# Side-chain swaps in a minibinder against YrbL

The target is YrbL, an uncharacterized protein from Escherichia coli. Its site combines helices and loops, with charged side chains flanking a small nonpolar patch. Every structure and outcome here reflects a computer model's view of the interface rather than a laboratory measurement.

Target sequence: MIRLSEQSPLGTGRHRKCYAHPEDAQRCIKIVYHRGDGGDKEIRRELKYYAHLGRRLKDWSGIPRYHGTVETDCGTGYVYDVIADFDGKPSITLTEFAEQCRYEEDIAQLRQLLKQLKRYLQDNRIVTMSLKPQNILCHRISESEVIPVVCDNIGESTLIPLATWSKWCCLRKQERLWKRFIAQPALAIALQKDLQPRESKTLALTSREA

Starting binder, 63 residues: DDRRERRLEKYRRLEEMRRAWKKQNPGAPSGFGQYSAFKAYLEAQGRYDFMEFFDDDDDDDDD

Predicted complex (target, then binder):
Amino acid sequence: MIRLSEQSPLGTGRHRKCYAHPEDAQRCIKIVYHRGDGGDKEIRRELKYYAHLGRRLKDWSGIPRYHGTVETDCGTGYVYDVIADFDGKPSITLTEFAEQCRYEEDIAQLRQLLKQLKRYLQDNRIVTMSLKPQNILCHRISESEVIPVVCDNIGESTLIPLATWSKWCCLRKQERLWKRFIAQPALAIALQKDLQPRESKTLALTSREA
Amino acid sequence: DDRRERRLEKYRRLEEMRRAWKKQNPGAPSGFGQYSAFKAYLEAQGRYDFMEFFDDDDDDDDD
Repeated sequence: MIRLSEQSPLGTGRHRKCYAHPEDAQRCIKIVYHRGDGGDKEIRRELKYYAHLGRRLKDWSGIPRYHGTVETDCGTGYVYDVIADFDGKPSITLTEFAEQCRYEEDIAQLRQLLKQLKRYLQDNRIVTMSLKPQNILCHRISESEVIPVVCDNIGESTLIPLATWSKWCCLRKQERLWKRFIAQPALAIALQKDLQPRESKTLALTSREA
Repeated sequence: DDRRERRLEKYRRLEEMRRAWKKQNPGAPSGFGQYSAFKAYLEAQGRYDFMEFFDDDDDDDDD
């Protein structure tokens, strides 16, 4: 039985707490509280969708893997991959990334992340009702490579999983969700910024001529 | 449209509040837990006027 009661959680949500796995640094353990209103529904929906994905998904680079349950002194724990950058630092959210853009190159990288995310979800027929910038991590896999990872509330909210069964239904639902996602203020504001290159090559050339 | 512009301006004010909150709380989580902690902070301050930016759409009318 795993002891969690002696550590502080990595994060606390409305229905779940997330703890570092004390025996495996590459994993975390999520504990669900019963609130009567949503905790049980949320985890059941997520696990059902993970079971479906487990039967067909080959490329797990864009969502954390689920590894089953363990018994803890805080109740049943749900084990997932920890998403951390290659240097061990926590990955920042897409919201944080968008808010920190200072140069034109940063916006170009933001656009590339969005393109990668859209392609990944479409190619793998993944639907998430919580497609929001705060639920996307910018996972640095090397000094130069960053990939988007969907980290929370993955799954269809429907009792009839039509998007899961039909390619056309999935694409239609994804297009609707994507349109709402791109319109989120964090992304809209960042993509509207009129930023400069990190180095102004034009000004540098002019200065050398003086 | 005018409503979109007002919503974006309201979000810029939210960004300012989040930056100030982070400066006052250097131990605040980053990444996954940051939005939950900041949402709880806003609720404690009575700032329910910003909750529209934290709503998850758990139900889909296409369901």

The binder's first helix lays Arg7, Leu8, Tyr11 and Arg12 across the patch formed by target Pro185, Ala186 and Ile189, while binder Tyr11 and Arg18 bond to target Glu99. The second helix reaches target Glu96 and Gln134, and an acidic tail meets target Lys132, Lys173 and Arg176. All swaps are in the binder and carry forward only when they beat the best design so far.

## D55S+D56N

What happens when two tail aspartates lose their charge? Predicted binding is essentially unchanged. Ser55 keeps the backbone hydrogen bond to target Lys132, and Asn56 replaces a salt bridge to that lysine with a hydrogen bond. The binder shifts, gaining and losing contacts elsewhere. Neutral polar groups appear sufficient here.

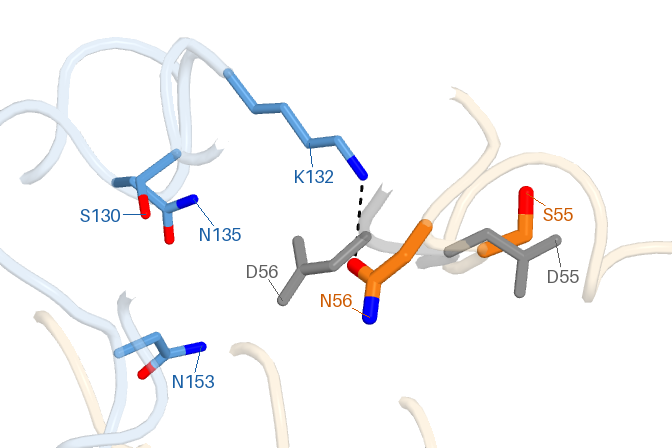
D55S+D56N is shown near target Lys132 and Asn135, with old side chains gray, new ones orange and target residues blue. Dashes in these pictures mark polar contacts in a single prediction; the discussion ignores those that don't recur across predictions.

## L8W+Y35R+D58L

How does the binder fare with swaps in two helices and the tail? It ranks far worse. Leu8 lay against target Pro185 and Ile189, Tyr35 against target Thr95 and Gln134, and Asp58 had no steady partner. Tryptophan may crowd the nonpolar patch, but the model cannot place this design reliably, so the cause is unclear.

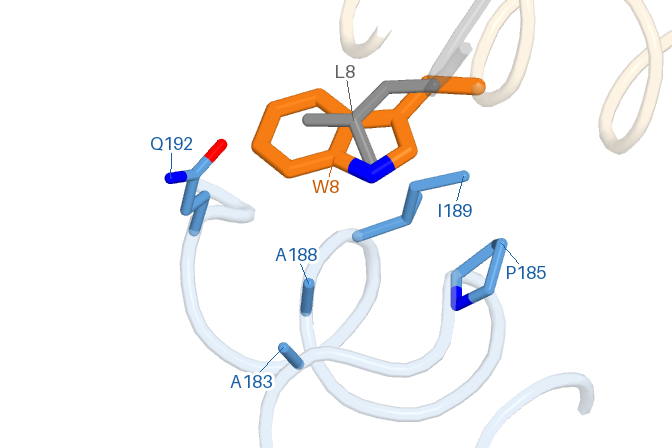
L8W is shown with target Pro185, Ala188 and Ile189.

## Y11I+D57W

What follows from isoleucine in the first helix and tryptophan in the tail? Predicted binding is sharply reduced, and the binder's position becomes uncertain. Asp57 only grazed target Lys132, whereas Tyr11 covered the nonpolar patch and hydrogen-bonded to target Glu99. Losing its ring and hydroxyl is the likelier cause.

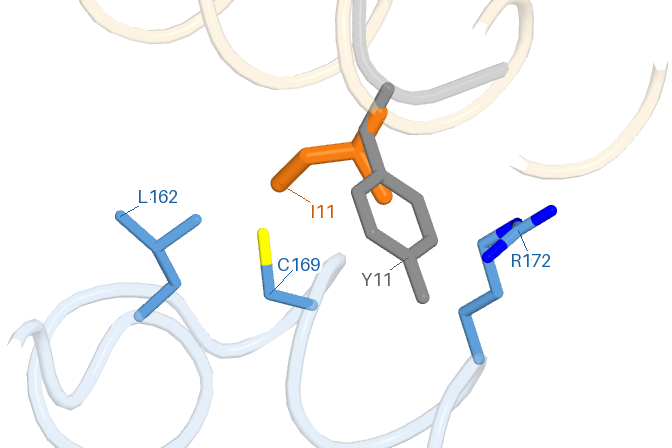
Y11I is shown with target Leu162, Cys169 and Arg172, the old binder overlaid on the new pose.

## L8V+D56W+D62Y

What comes of shortening Leu8 and putting two aromatics in the tail? The design is less likely to bind, by the model, and has no dependable pose. The swaps remove salt bridges to target Lys132 and Arg176, and valine may reach target Pro185 and Ile189 less well than leucine.

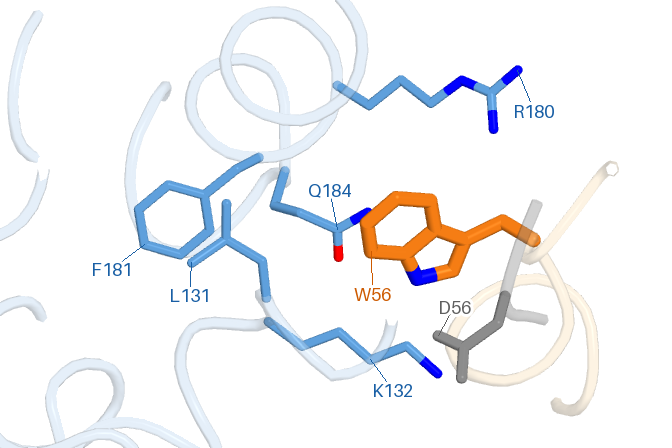
D56W is shown with target Lys132, Arg180 and Phe181, the old binder overlaid on the new pose.

## R4Q+R7M

What if two arginines in the first helix become neutral? The design ranks worse and cannot be placed with confidence. Arg4 only brushed target Ala188 and Gln192, while Arg7 rested on target Pro185. Methionine could plausibly pack there too, so the contacts do not explain the drop.

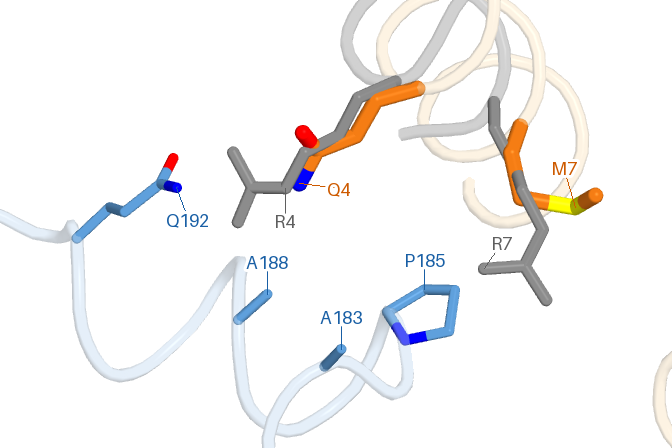
R4Q+R7M is shown with target Ala183, Pro185 and Gln192.

## F32L+F54W

Does it matter if one phenylalanine shrinks and another grows? The design ranks about the same. Phe32 skimmed target Thr93 and Leu137, while Leu32 packs against target Leu137 and Ile154. Position 54 gains a backbone hydrogen bond to target Lys132. As the binder shifts, however, Leu8 leaves target Ile189, so gains and losses may cancel.

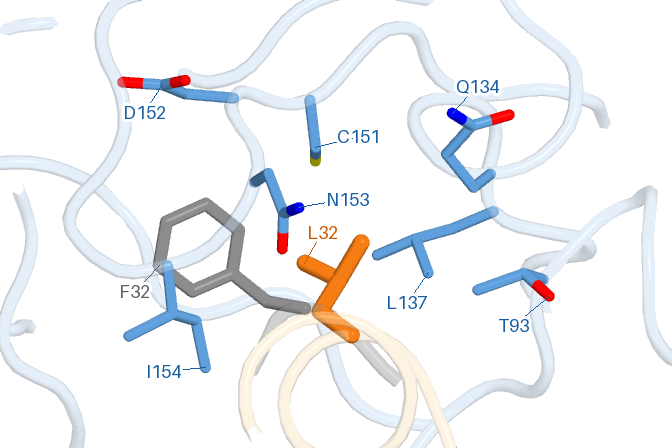
F32L is shown with target Thr93, Leu137 and Ile154.

## Y11F+E15R+F53Y

What is the effect of removing one hydroxyl, adding another and reversing a charge? The swaps are predicted to weaken binding, and the new contacts are uncertain. Arg15 should relieve the repulsion between binder Glu15 and target Glu99, and Phe53 had little contact to lose. Suspicion falls on Phe11, which cannot make tyrosine's hydrogen bond to Glu99.

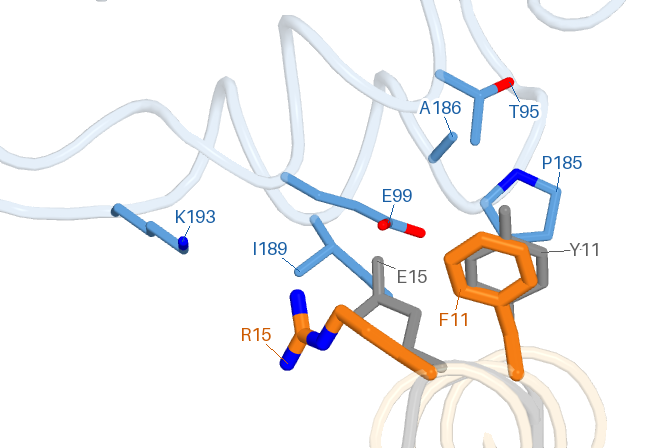
Y11F+E15R is shown with target Glu99, Pro185 and Ile189.

## Y11V+Y35H

How do valine and histidine do in place of two interface tyrosines? The design is much less likely to bind, by the model, which finds no convincing placement. Valine lacks the reach to span target Glu99 and the nonpolar patch as Tyr11 did. His35 may also alter the packing against target Thr95 and Gln134.

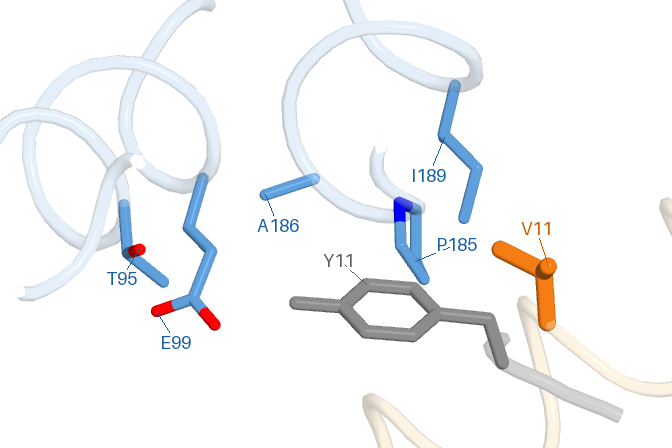
Y11V is shown with target Glu99, Ala186 and Ile189.

## Y11R+F54Q

What happens when arginine and glutamine replace two aromatics? The design ranks far worse, with no trustworthy pose. Phe54 had no steady target contact, which points toward position 11. Arginine could in principle pair with target Glu99, but it probably covers the nonpolar patch poorly.

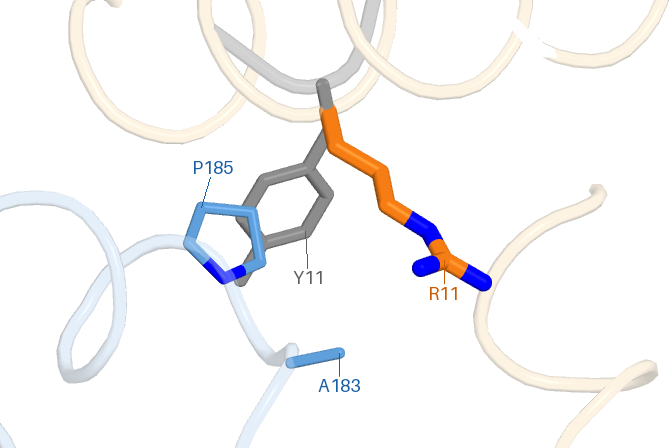
Y11R is shown with target Ala183 and Pro185, the old binder overlaid on the new pose.

## E15H+D56H

How does histidine fare at two acidic positions? Predicted binding is reduced, and the pose is unreliable. Binder Glu15 sat near the like charge of target Glu99, while Asp56 paired with target Lys132. A ring at position 56 may fit that polar site poorly, though the two effects cannot be separated.

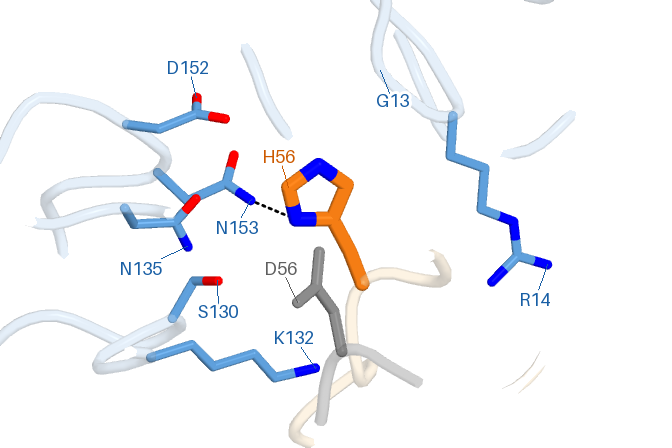
D56H is shown with target Arg14, Lys132 and Asn135.

## S30P+F32L+D49E

What does a loop proline do alongside two conservative swaps? Predicted binding stays about level. Pro30 rests on target Pro90 and Leu32 on target Asn135, Leu137 and Cys151, where both positions had only glancing contacts. Position 49 still has no steady partner. The binder shifts and trades salt bridges, and the extra packing brings no clear benefit.

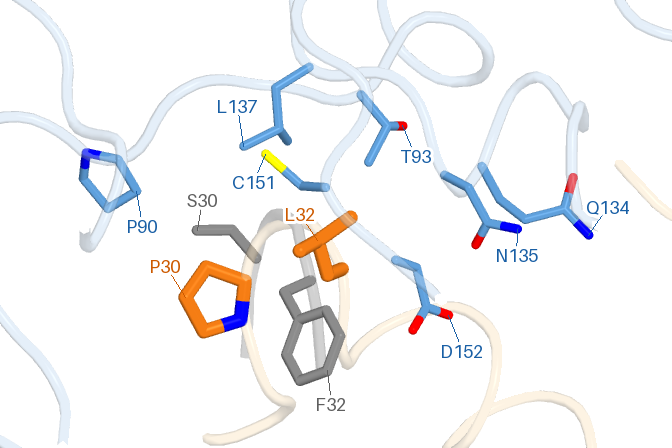
S30P+F32L is shown with target Pro90, Leu137 and Cys151.

## Y11L+K22H

What results from leucine and histidine in the first helix? The pair is predicted to weaken binding greatly, leaving the binder's placement in doubt. Lys22 had no steady target contact, so the loss of Tyr11 is the likelier reason. Nonpolar character alone seems insufficient between target Glu99 and Pro185.

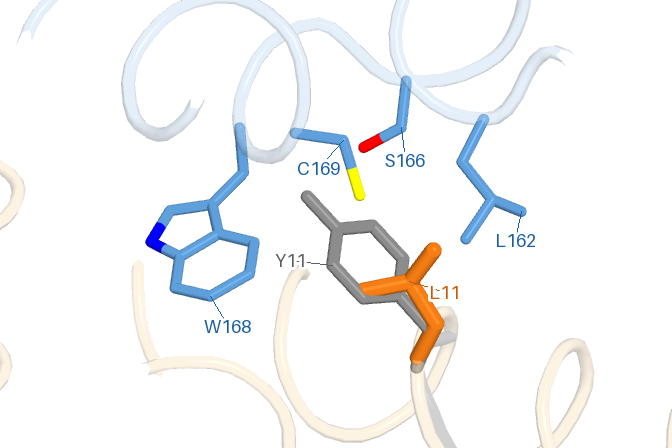
Y11L is shown with target Leu162, Trp168 and Cys169, the old binder overlaid on the new pose.

## Y35Q+D55S

What comes of glutamine in the second helix and serine in the tail? The design ranks far better and replaces the starting binder as the best design so far. Gln35 keeps tyrosine's contact with target Gln134 but not Thr95. The backbone hydrogen bond to target Lys132 passes from position 55 to Asp57. Binder Arg18 and Gln34 gain packing against target Glu99 and Glu96, respectively, while Asp62 loses its salt bridge.

A slimmer residue at 35 may let the helices settle more closely. D55S brought no gain when paired with D56N, which hints at Y35Q, but neither swap is tested alone.

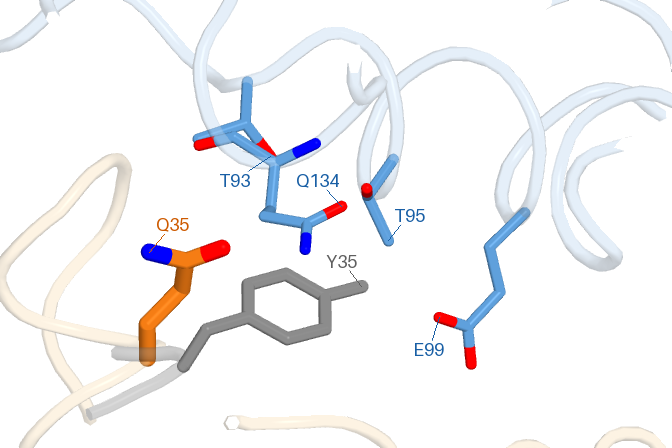
Y35Q is shown with target Thr95 and Gln134.

## K23A+G33Q+D56N

What do an alanine and two amides change? Predicted binding is slightly improved, and all three swaps carry forward. Asp56 was by now hydrogen-bonded to the backbone of target Arg14, whereas Asn56 bonds to target Asn135 and lies against Glu156. A neutral amide may suit that acidic neighbor better. Gln33 only grazes target Leu10, and position 23 still has no steady contact.

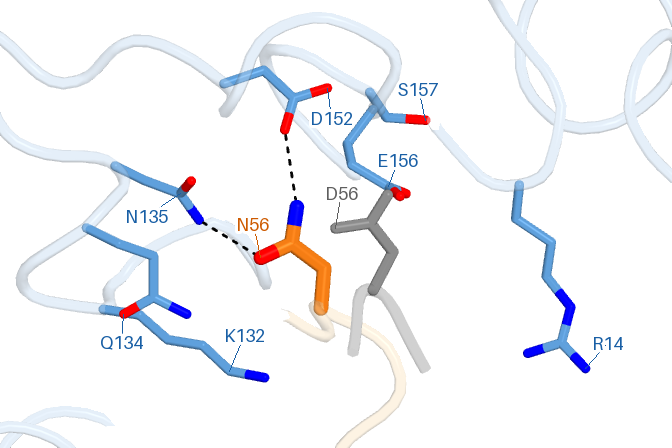
D56N is shown with target Arg14, Asn135 and Glu156.

## R7V+E15K+S36W

How does a charge reversal fare with one smaller and one larger side chain? The ranking hardly moves, so the swaps are not kept. Lys15 still touches target Glu99 but meets a like charge in target Lys193. Trp36 packs against target Leu10, Gly11 and Ile154, where serine had little contact. Val7 largely loses target Pro185 and the tail rearranges, perhaps offsetting that gain.

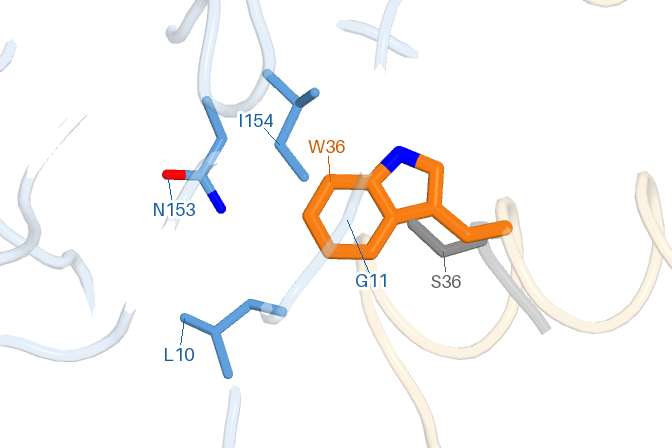
S36W is shown with target Leu10, Gly11 and Ile154.

## E15I+Q34A+D58P

What if three polar residues become nonpolar? The design is slightly more likely to bind, by the model, and becomes the best design so far. Ile15 removes the like charge beside target Glu99 while packing against it and Ile189. Pro58 meets target Ser157, where aspartate had no steady partner, and binder Asp59 gains a backbone hydrogen bond with target Met129. Together these may outweigh the hydrogen bond to target Glu96 lost with Gln34.

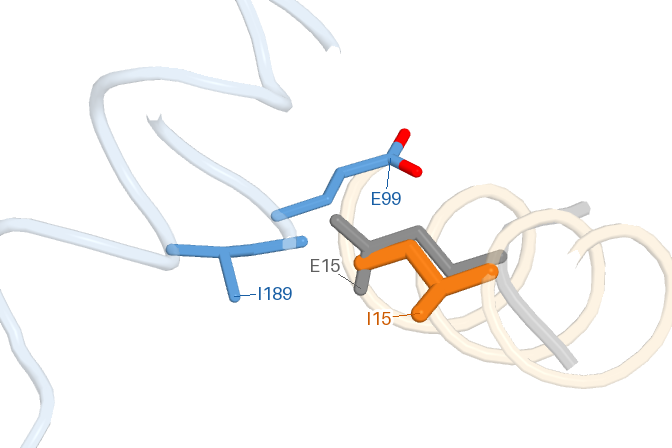
E15I is shown with target Glu99 and Ile189.

## R4Q+S30P

How do two previously tried swaps behave as a pair? They are predicted to strengthen binding slightly, and both are kept. Light contacts give way to defined ones: Gln4 hydrogen-bonds to the backbone of target Ala183, and Pro30 packs against target Pro90 and Ile92, a nonpolar surface that plausibly suits its ring. Binder Arg12 also gains a hydrogen bond to target Gln192. Both swaps appeared in discarded designs, so their value may depend on the surrounding sequence.

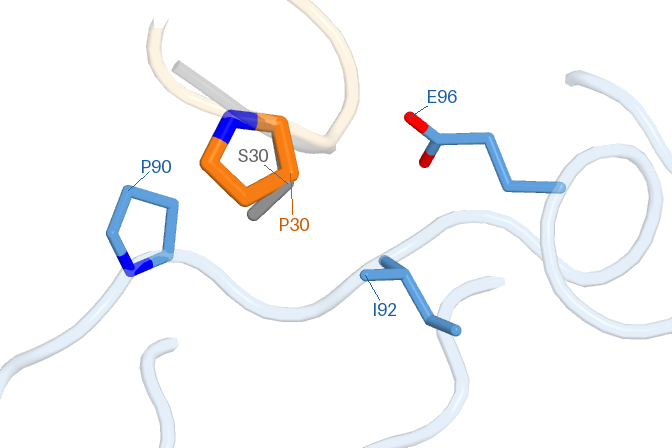
S30P is shown with target Pro90, Ile92 and Glu96.

## R4Q+E15I+K23A+S30P+G33Q+Q34A+Y35Q+D55S+D56N+D58P

The best design overall carries these swaps. It ranks far better than the start, and its predicted interface is confident.

Final sequence: DDRQERRLEKYRRLIEMRRAWKAQNPGAPPGFQAQSAFKAYLEAQGRYDFMEFFSNDPDDDDD

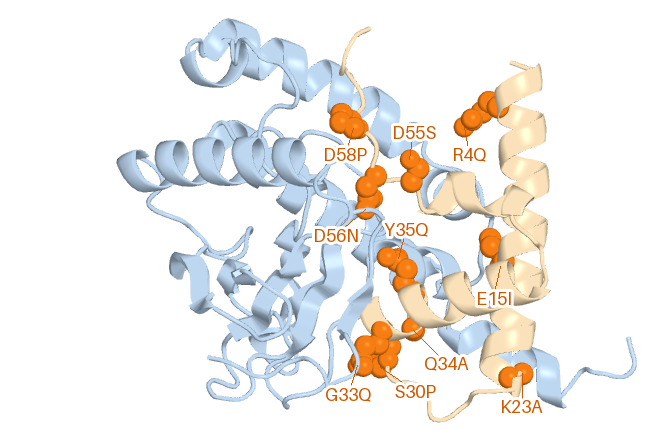
The whole complex is shown with the target pale blue, the binder pale orange and side chains that differ from the start as orange spheres.

## What YrbL wants from a binder

The predictions favor a helix that covers target Pro185, Ala186 and Ile189, using binder Leu8, Tyr11 and Ile15 flanked by Arg7 and Arg12. Target Glu99 takes a hydrogen bond from Tyr11 and a salt bridge from Arg18. Every design lacking Tyr11 ranks worse, least so the one with phenylalanine, suggesting that both ring and hydroxyl matter.

In the binder's middle, the favored residues are proline at 30 against target Pro90 and Ile92, a nonpolar side chain at 32 near target Leu137, and glutamine at 35 against target Gln134. In the tail, small neutral polar residues at 55 and 56 bond to the loop around target Lys132, Pro58 and Asp59 meet target Met129, and Asp60 pairs with target Arg176.

The predictions argue against replacing Tyr11 and, more tentatively, against resizing Leu8 or putting a ring at position 56. Because every design combines swaps, these single-position preferences remain inferences.